The target was a TNase-like domain-containing protein from Hyphomicrobiales.

Target sequence, possibly a single domain of the protein: MLLCFAALVIGATANPAESASGGIHAGRVEIVDGDTLILAGTAARIRLYGIDAPEGRQRCRDAGGAPYLCGARSAEHLHRLVGRNGRLSCVEIDRDRYGRIVAECFRPDGVSVNAAMVADGWAVEYARYSDGRYGRAEREARRAGRGLWGGHFTPPAEWRRGTRLPAEANAGGLKGG

Starting minibinder sequence: GKSKATIERETRLLKAFIEEEGKKAGLSPENIERIIEEIKEQVPKYTLFELVEMALKLIIKTAAEQ

This is the structural model for those sequences.
């Protein structure tokens, strides 16, 4: 009589969505770009919820129409918000298909870096996922001409799809930004 | 609203978070416990990130008052 081992079904894969919605991830961070960071202790990649920063290679136009690396400026601004030896408390809202934690991140003083990046004009609201949370901050940044709003830029989502400012864009010209 | 399981899980997360951040901020154990109880009452009403924001602001305010 032959005994067959029943294969032990190692428990169901953890439900990433539930685990993601329940987690608070705190520690020192490294800035990758204006909406992406890494928690040093876990090497977990964090995507900032509800905002969209210029891509790392993205160029924009300043108030005078000159090109500048707005993706780099955006990342630099996030670095300044976080500060030297900066710690963030990141509340996991979701995980994307690449395993990134989608989070809202707070400085120890309770300031949301997500909100601050929009308020300072170095990211735009990604309204599809934000439920309007950053709309006031974006309107104020635009009114005050902060960051990206001081000139012309392709929205980051459109830039990712291949849209570019016109090659002959007369940024010192007649359209104002 | 939130399920009972979600409320219990978030309460555990928030308690541990407030204990750690409160200690780093120099709060007395009594003040840490007061903040935990205040935030715990709010768990059914708010998202986890709203609760973390509230907790951090209470921690800073309480540290300034000690």
């Amino acid at each position: 009589m032959l005994l067959c081992f029943a294969a032990l079904v190692i428990g169901a894969t953890a439900n990433p969505a539930e685990s993601a919605s329940g987690g608070i991830h705190a520690g020192r961070v490294e800035i990758v770009d204006g909406d992406t960071l890494i928690l040093a202790g876990t090497a977990a990649r964090i995507r900032l919820y509800g905002i969209d920063a210029p891509e790392g290679r993205q160029r924009c136009r300043d108030a005078g129409g000159a090109p500048y690396l707005c993706g780099a400026r955006s990342a630099e601004h996030l670095h300044r918000l976080v500060g030297r030896n900066g710690r963030l408390s990141c509340v996991e809202i979701d995980r994307d298909r690449y395993g990134r934690i989608v989070a809202e991140c707070f400085r120890p003083d309770g300031v949301s870096v997500n909100a601050a990046m929009v308020a300072d004009g170095w990211a735009v609201e990604y309204a599809r996922y934000s439920d309007g949370r950053y709309g006031r901050a974006e309107r104020e940044a635009r009114r005050a001409g902060r960051g990206l709003w001081g000139g012309h830029f392709t929205p980051p989502a459109e830039w990712r799809r291949g849209t570019r400012l016109p090659a002959e864009a007369n940024a010192g010209g007649l359209k104002g930004g | 609203g939130k399920s009972k399981a979600t409320i219990e899980r978030e309460t555990r997360l928030l308690k541990a978070f407030i204990e750690e951040e409160g200690k780093k901020a120099g709060l007395s154990p009594e003040n840490i416990e007061r903040i935990i109880e205040e935030i715990k009452e709010q768990v059914p009403k708010y998202t986890l990130f709203e609760l973390v924001e509230m907790a951090l602001k209470l921690i800073i305010k309480t540290a300034a008052e000690q």

All structures and binding outcomes described here were predicted by a computational model, and none was measured.

## Variant 1: Phe49Tyr + Glu53Trp

Phe49Tyr + Glu53Trp, in the binder's third helix, sharply decreased predicted affinity relative to the starting design. Phe49 had rested against target Val91, Ile93, Glu104, Phe106 and Arg133, while Glu53 touched target Phe106 and formed a salt bridge with Arg133. The variant could not be placed reliably on the target. Enlarging side chains one helical turn apart may have crowded this surface, though neither mutation was tested alone.

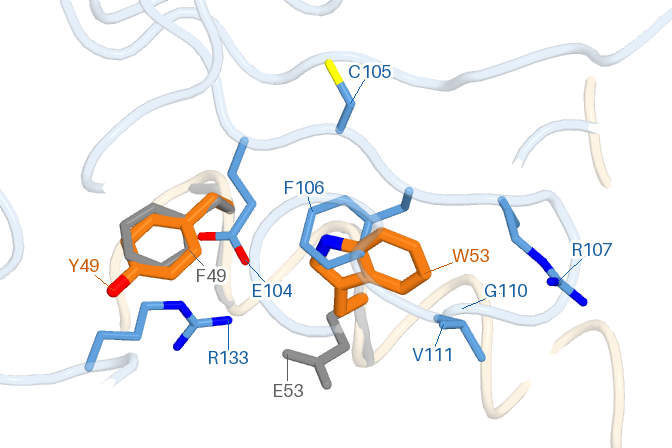
Phe49Tyr + Glu53Trp overlaid on the earlier pose near target Phe106 and Arg133, with old side chains gray, new ones orange and target residues blue. These views use one predicted model apiece and draw its polar contacts as dashes; only those that persist from model to model count as bonds in the text.

## Variant 2: Phe17Leu + Phe49Glu

With Phe17Leu + Phe49Glu, predicted affinity was far below that of the start. Phe17, in the first helix, had lain against target Ile24 and Ser89, and no dependable binding mode remained. Placing a charged glutamate by target Val91, Ile93 and Phe106 could be costly, since it would shed water beside nonpolar groups, but the leucine may also have contributed.

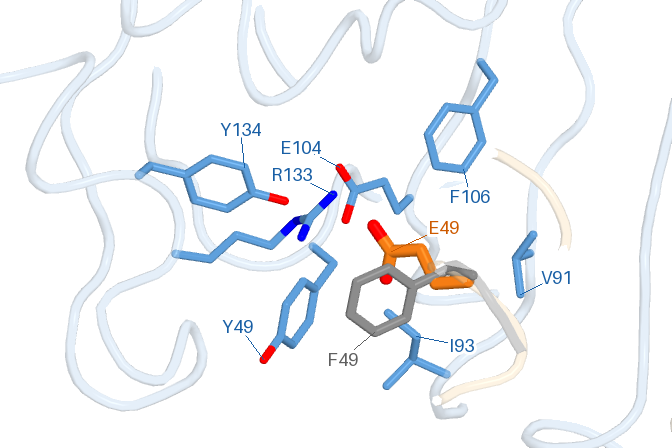
Phe49Glu overlaid on the earlier pose near target Val91, Ile93, Glu104 and Phe106.

## Variant 3: Phe17His

Phe17His increased predicted affinity, and this variant became the running best. Histidine kept the packing against target Ile24 and Ser89 and added a hydrogen bond to Ser89. A ring bearing polar nitrogens probably suits a site that offers both a hydrocarbon side chain and a hydroxyl. Binder Leu56 and Ile60 also gained contact with target Pro108.

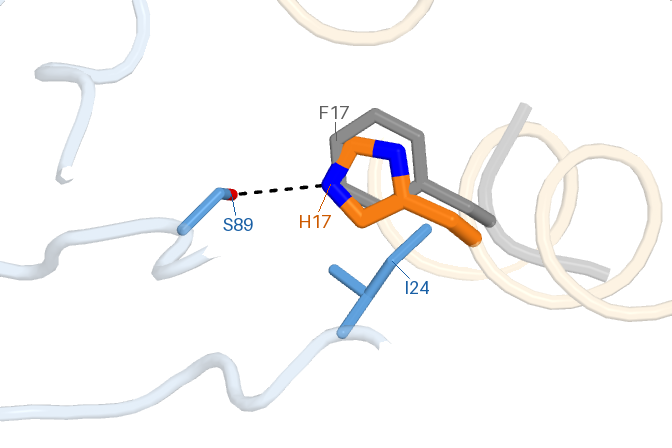
Phe17His beside target Ile24 and Ser89.

## Variant 4: Glu21Trp

Glu21Trp was predicted to be severely damaging compared with the running best. Glu21, one turn beyond His17 on the binder, had formed a salt bridge with target Arg87. With tryptophan there, the binder's position became uncertain. Losing the charge pair is a likely cause, perhaps compounded by the bulk of the indole ring.

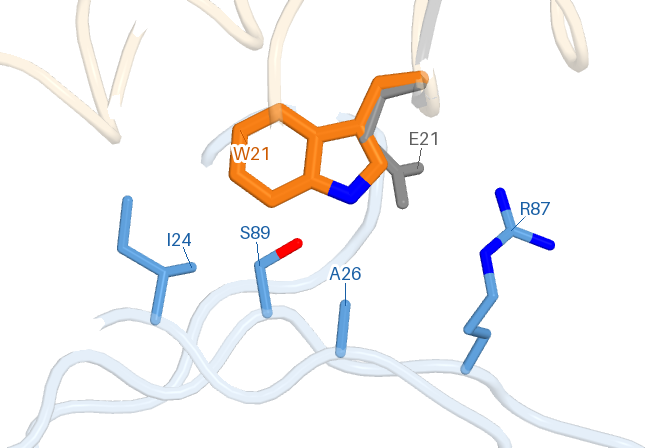
Glu21Trp overlaid on the earlier pose near target Ala26, Arg87 and Ser89.

## Variant 5: Leu13Lys

Leu13Lys, in the first helix, left predicted affinity much lower. Leucine had nestled against target Gly23 and Ile24, whereas lysine yielded no trustworthy complex. Neither target residue offers a negative charge, so the lysine's ammonium group may have lacked a partner.

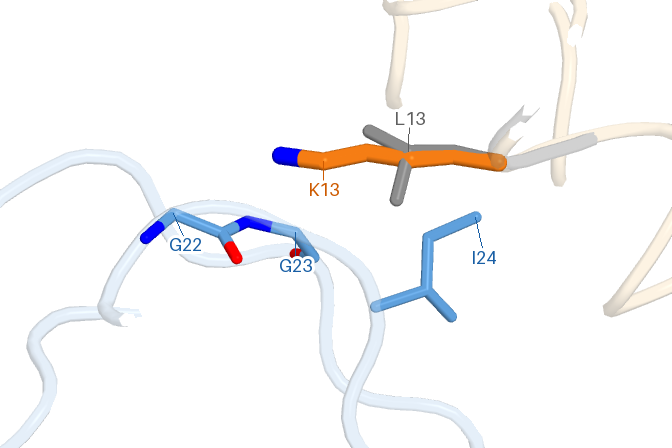
Leu13Lys overlaid on the earlier pose near target Gly22, Gly23 and Ile24.

## Variant 6: Val52Ile + Leu56Lys

For Val52Ile + Leu56Lys, predicted affinity decreased steeply. On the third helix, Val52 had met target Ile24, Val91 and Phe106, and Leu56 had covered target Phe106, Pro108 and Gly110. No clear docking arrangement emerged. A charge on this largely nonpolar surface is a plausible problem, but crowding from isoleucine's extra carbon cannot be excluded.

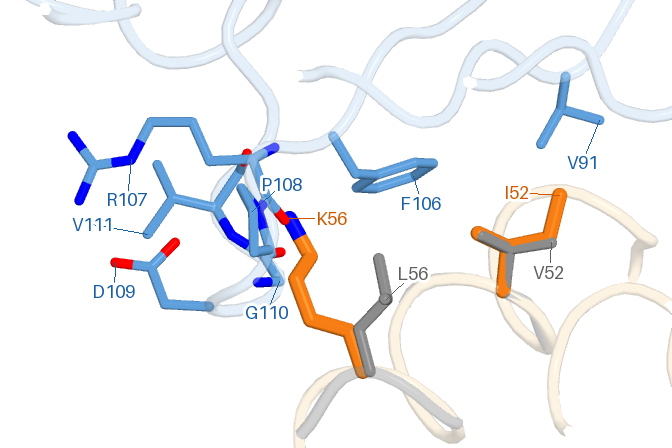
Val52Ile + Leu56Lys overlaid on the earlier pose near target Val91, Phe106 and Pro108.

## Variant 7: Glu21Asp

Glu21Asp gave a far lower predicted affinity. Aspartate retains the charge that glutamate had paired with target Arg87, yet the binder could no longer be positioned with confidence. Its side chain is one methylene shorter, which suggests that reach matters here as well as charge.

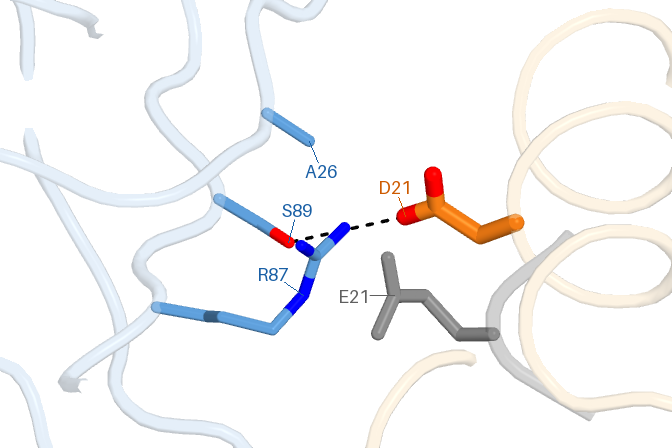
Glu21Asp with target Ala26, Arg87 and Ser89.

## Variant 8: Phe49Pro

Phe49Pro was predicted to be advantageous and joined Phe17His in the running best. Just before this change, Phe49 contacted target Val91, Phe106 and Arg133. Proline kept Val91 and Phe106, left Arg133 and picked up Ile93, so its compact ring may fit the hydrophobic patch more neatly. Proline often disrupts helices because it lacks a backbone amide hydrogen, but it can be accommodated near a helix's beginning, as was probably the case here.

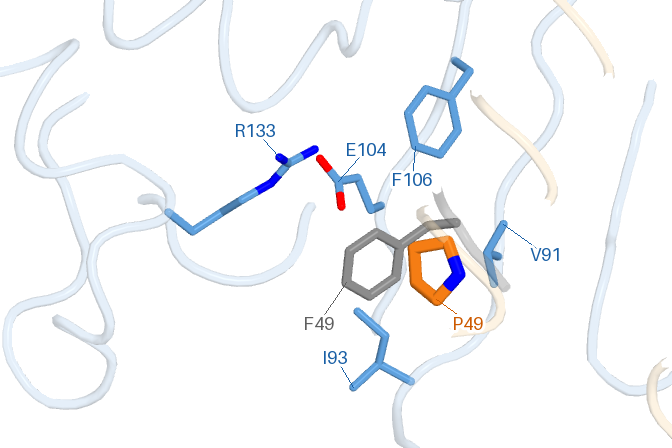
Phe49Pro among target Val91, Ile93, Phe106 and Arg133.

## Variant 9: Leu13Phe

Leu13Phe greatly decreased predicted affinity. Where leucine had fitted against target Gly23 and Ile24, phenylalanine left the complex poorly defined. Hydrophobicity alone was apparently insufficient, and the rigid ring may have been too large so close to the target's backbone.

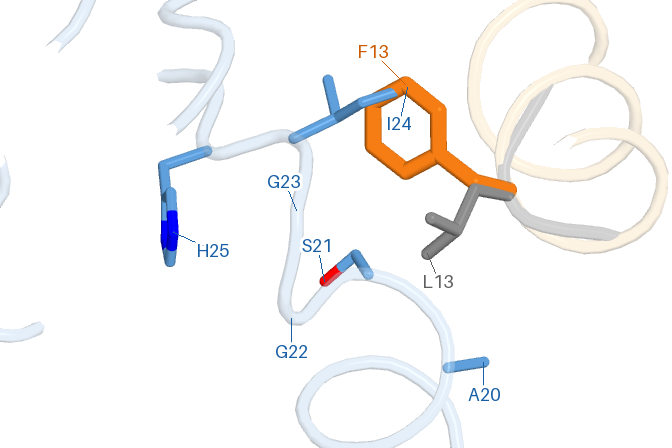
Leu13Phe overlaid on the earlier pose near target Gly22, Gly23 and Ile24.

## Variant 10: Leu56Tyr

With Leu56Tyr, predicted affinity was much lower. Tyrosine preserved leucine's contacts with target Phe106, Pro108 and Gly110 and reached target Ser89, forming a hydrogen bond. However, binder His17 lost both its hydrogen bond and its packing with Ser89, and binder Lys57 lost touch with target Gly110. The tyrosine seems to have displaced His17 from its partner, showing how a new bond can come at the expense of an existing one.

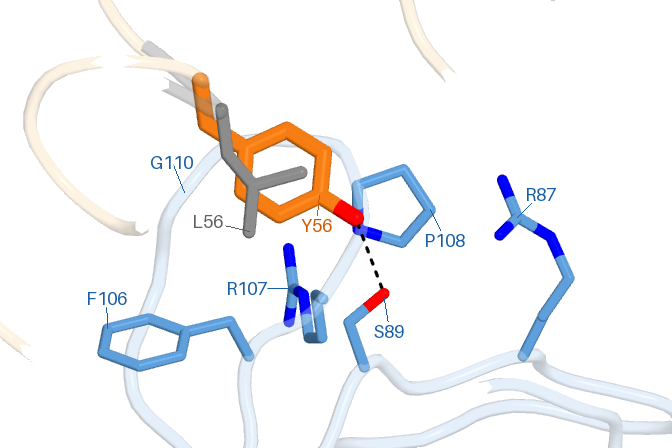
Leu56Tyr with target Ser89, Phe106, Pro108 and Gly110.

## Variant 11: Leu56Ile

Leu56Ile was predicted to be strongly damaging. Isoleucine still met target Phe106 and Gly110 but missed Pro108, and binder Lys57 again parted from Gly110. Isoleucine matches leucine in size but branches closer to the backbone, so shape probably mattered, although these modest contact changes only partly explain so large an effect.

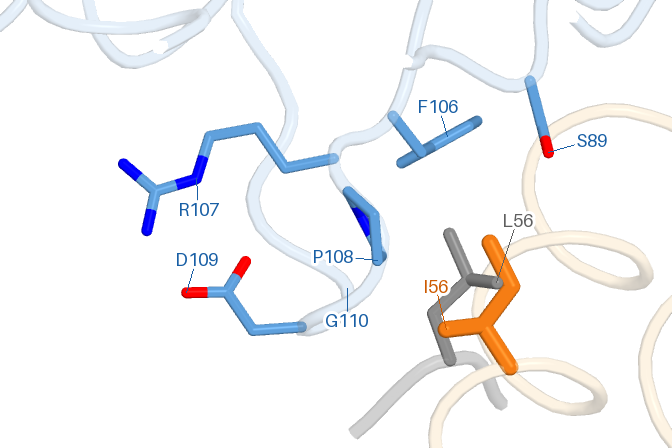
Leu56Ile beside target Phe106, Pro108 and Gly110.

## Variant 12: Glu53Lys

Glu53Lys left predicted affinity about unchanged and was not carried forward. In the running best, Glu53 touched target Phe106 but no longer made the starting design's salt bridge to Arg133, which may explain why reversing the charge was tolerated. Lysine kept Phe106 and added target Gly110, while binder Pro49 lost target Ile93 and binder Lys57 lost Gly110.

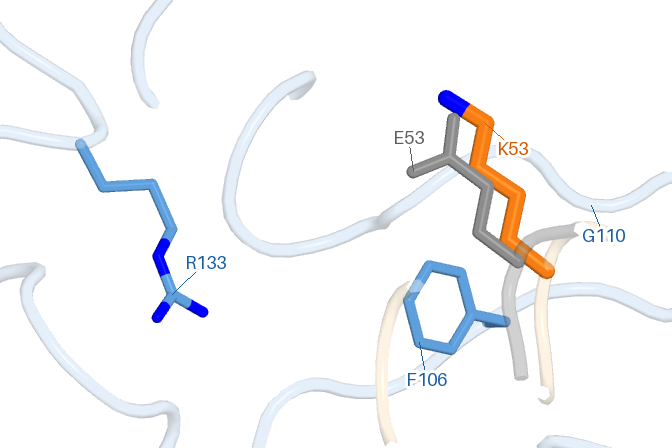
Glu53Lys with target Phe106, Gly110 and Arg133.

## Variant 13: Val52Tyr + Leu56Trp

Val52Tyr + Leu56Trp brought a large decrease in predicted affinity. The original aliphatic pair had spanned target Ile24, Val91, Phe106, Pro108 and Gly110, and the aromatic pair produced no convincing bound structure. One or both rings probably needed more room than was available between the helix and the target.

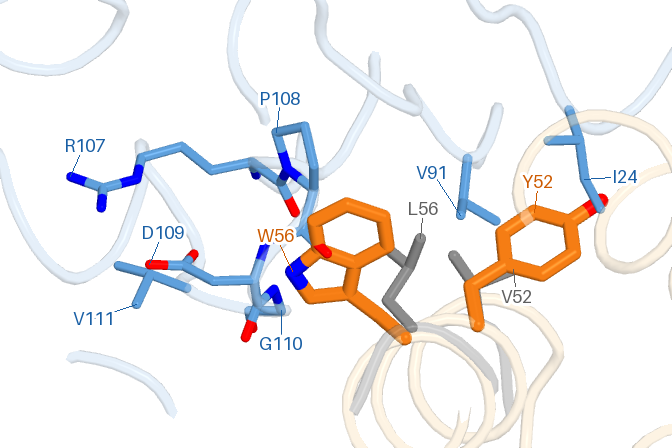
Val52Tyr + Leu56Trp overlaid on the earlier pose near target Ile24, Val91 and Pro108.

## Variant 14: Leu13Gln + Glu53Lys

For Leu13Gln + Glu53Lys, predicted affinity was lower. Gln13 kept target Ile24, exchanged Gly23 for Ala20 and Ser21, and made a backbone-to-backbone hydrogen bond with Ala20. Binder Leu14 also reached Ile24, and the contact changes seen with Glu53Lys alone recurred. Since that mutation had been tolerated, glutamine was the likelier cause, perhaps because its polar amide replaced leucine's nonpolar tip.

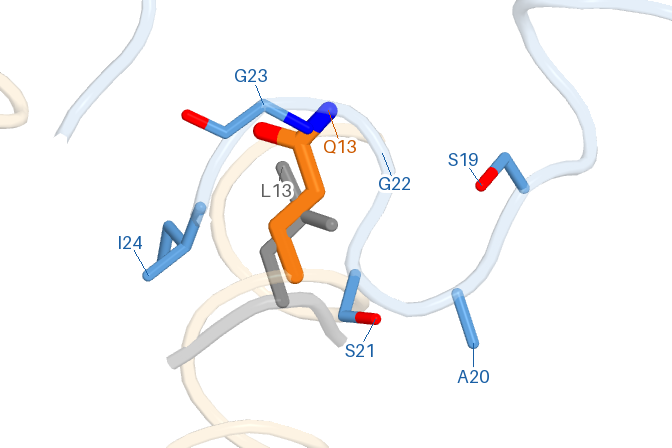
Leu13Gln alongside target Ala20, Ser21, Gly23 and Ile24.

## Variant 15: Pro49Met + Glu53Asn

Pro49Met + Glu53Asn decreased predicted affinity. Methionine retained target Phe106 but traded Val91 and Ile93 for Glu104 and Arg133. Asn53 stayed against Phe106 and hydrogen-bonded to the backbone of target Gly110, which binder Lys57 no longer touched. The lost hydrophobic packing may have outweighed the new bond, but the mutations' effects cannot be separated.

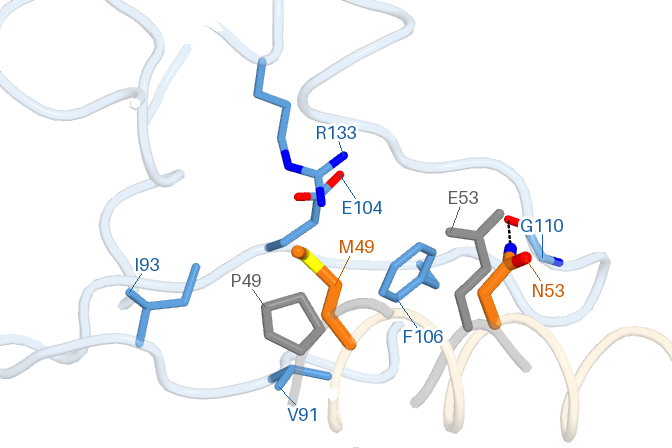
Pro49Met + Glu53Asn with target Val91, Ile93, Phe106 and Gly110.

## Variant 16: Lys24Arg + Ile60His

With Lys24Arg + Ile60His, predicted affinity was higher, and both mutations entered the running best. On the first helix, Arg24 lay against target Arg87 as lysine had, despite their like charges. On the third, Ile60 by now had no consistent partner, whereas His60 packed against target Asp109. Arginines can stack their flat guanidinium groups, and histidine is a more polar neighbor for aspartate, so either mutation or both could have helped.

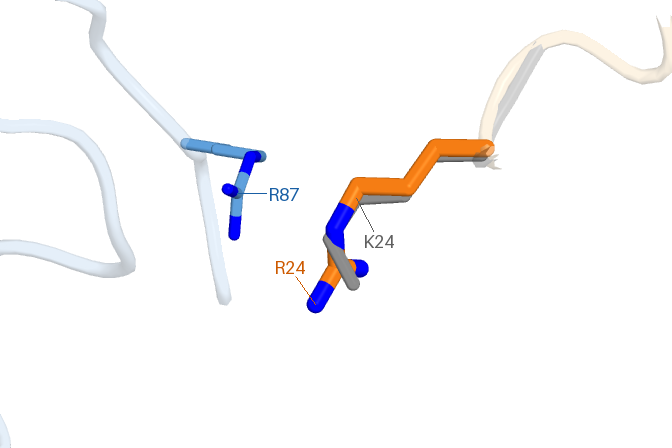
Lys24Arg beside target Arg87.

## Variant 17: Glu20Val + Glu21Trp

Glu20Val + Glu21Trp was predicted to be highly damaging. Each glutamate had been salt-bridged to target Arg87. Val20 found no lasting contact, while Trp21 settled against target Ile24 and Ser89 and hydrogen-bonded to the serine. The binder shifted: its Leu13 gained contact with Ile24, its Leu48 lost that contact, and His17 left Ser89 entirely. Removing the charge pairing and competing for Ser89 probably both carried a cost.

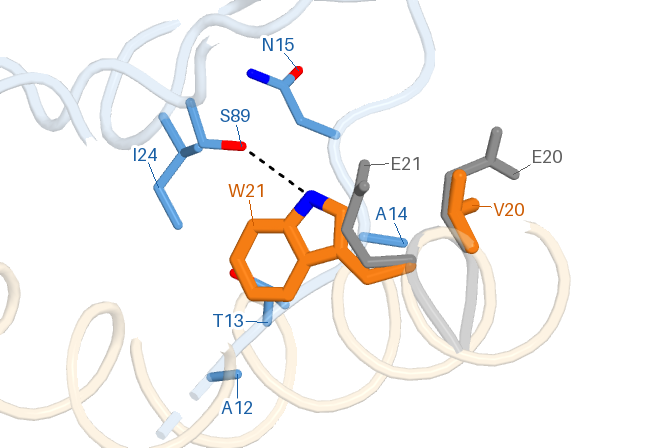
Glu20Val + Glu21Trp near target Ile24 and Ser89, with the old binder overlaid on the new pose.

## Variant 18: Val52Arg + Glu53Lys

Val52Arg + Glu53Lys made predicted affinity far lower. Val52 had sat among target Ile24, Val91 and Phe106, with binder Glu53 also on Phe106, and the variant had no reliable placement. Glu53Lys had been tolerated in an earlier background, so the long, charged arginine in valine's hydrophobic site was the more probable cause.

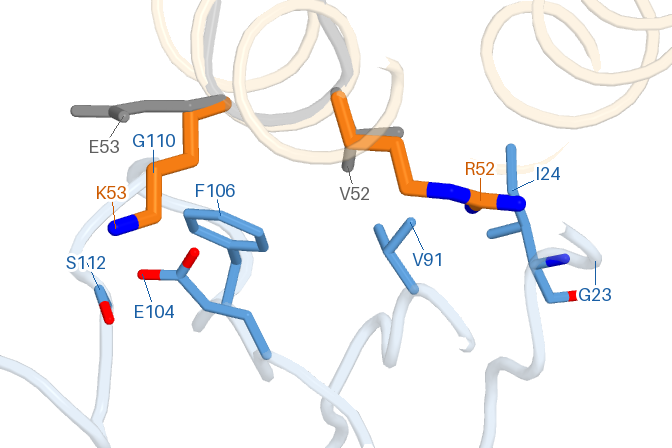
Val52Arg + Glu53Lys overlaid on the earlier pose near target Ile24, Val91 and Phe106.

## The overall best design

The best design carried Phe17His + Lys24Arg + Phe49Pro + Ile60His. Its predicted affinity was far higher than that of the start, and its interface was modelled with confidence.

Final sequence: GKSKATIERETRLLKAHIEEEGKRAGLSPENIERIIEEIKEQVPKYTLPELVEMALKLIHKTAAEQ

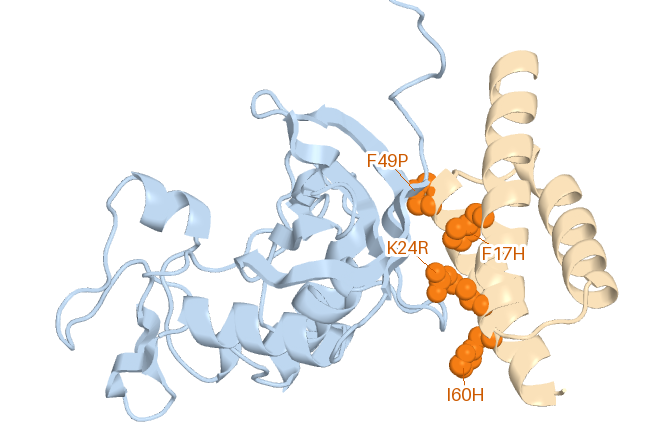
The final complex, with the target pale blue, the binder pale orange and side chains that differ from the start as orange spheres.

## What the predictions favored

On the binder's third helix, the predictions favored compact nonpolar side chains. Leu48, Pro49 and Val52 together covered target strand residues Ile24, Val91, Ile93 and Phe106. Binder Leu56 extended this packing toward target Gly110, and even isoleucine was a poor substitute. Position 53 accepted either charge. Binder His60 met target Asp109, although its predicted benefit was seen only together with Arg24.

On the first helix, the preferred arrangement was leucine at 13 against target Gly23, histidine at 17 hydrogen-bonded to target Ser89, and glutamates at 20 and 21 paired with target Arg87. Position 21 appeared to need glutamate's length as well as its charge. Binder Arg9 also hydrogen-bonded to the backbone of target Ser21 but was never varied.

The predictions argued against lysine, phenylalanine or glutamine at binder position 13, and against side chains that take target Ser89 away from His17. They also disfavored aromatic bulk or positive charge at 52 and 56, though most of that evidence came from paired mutations.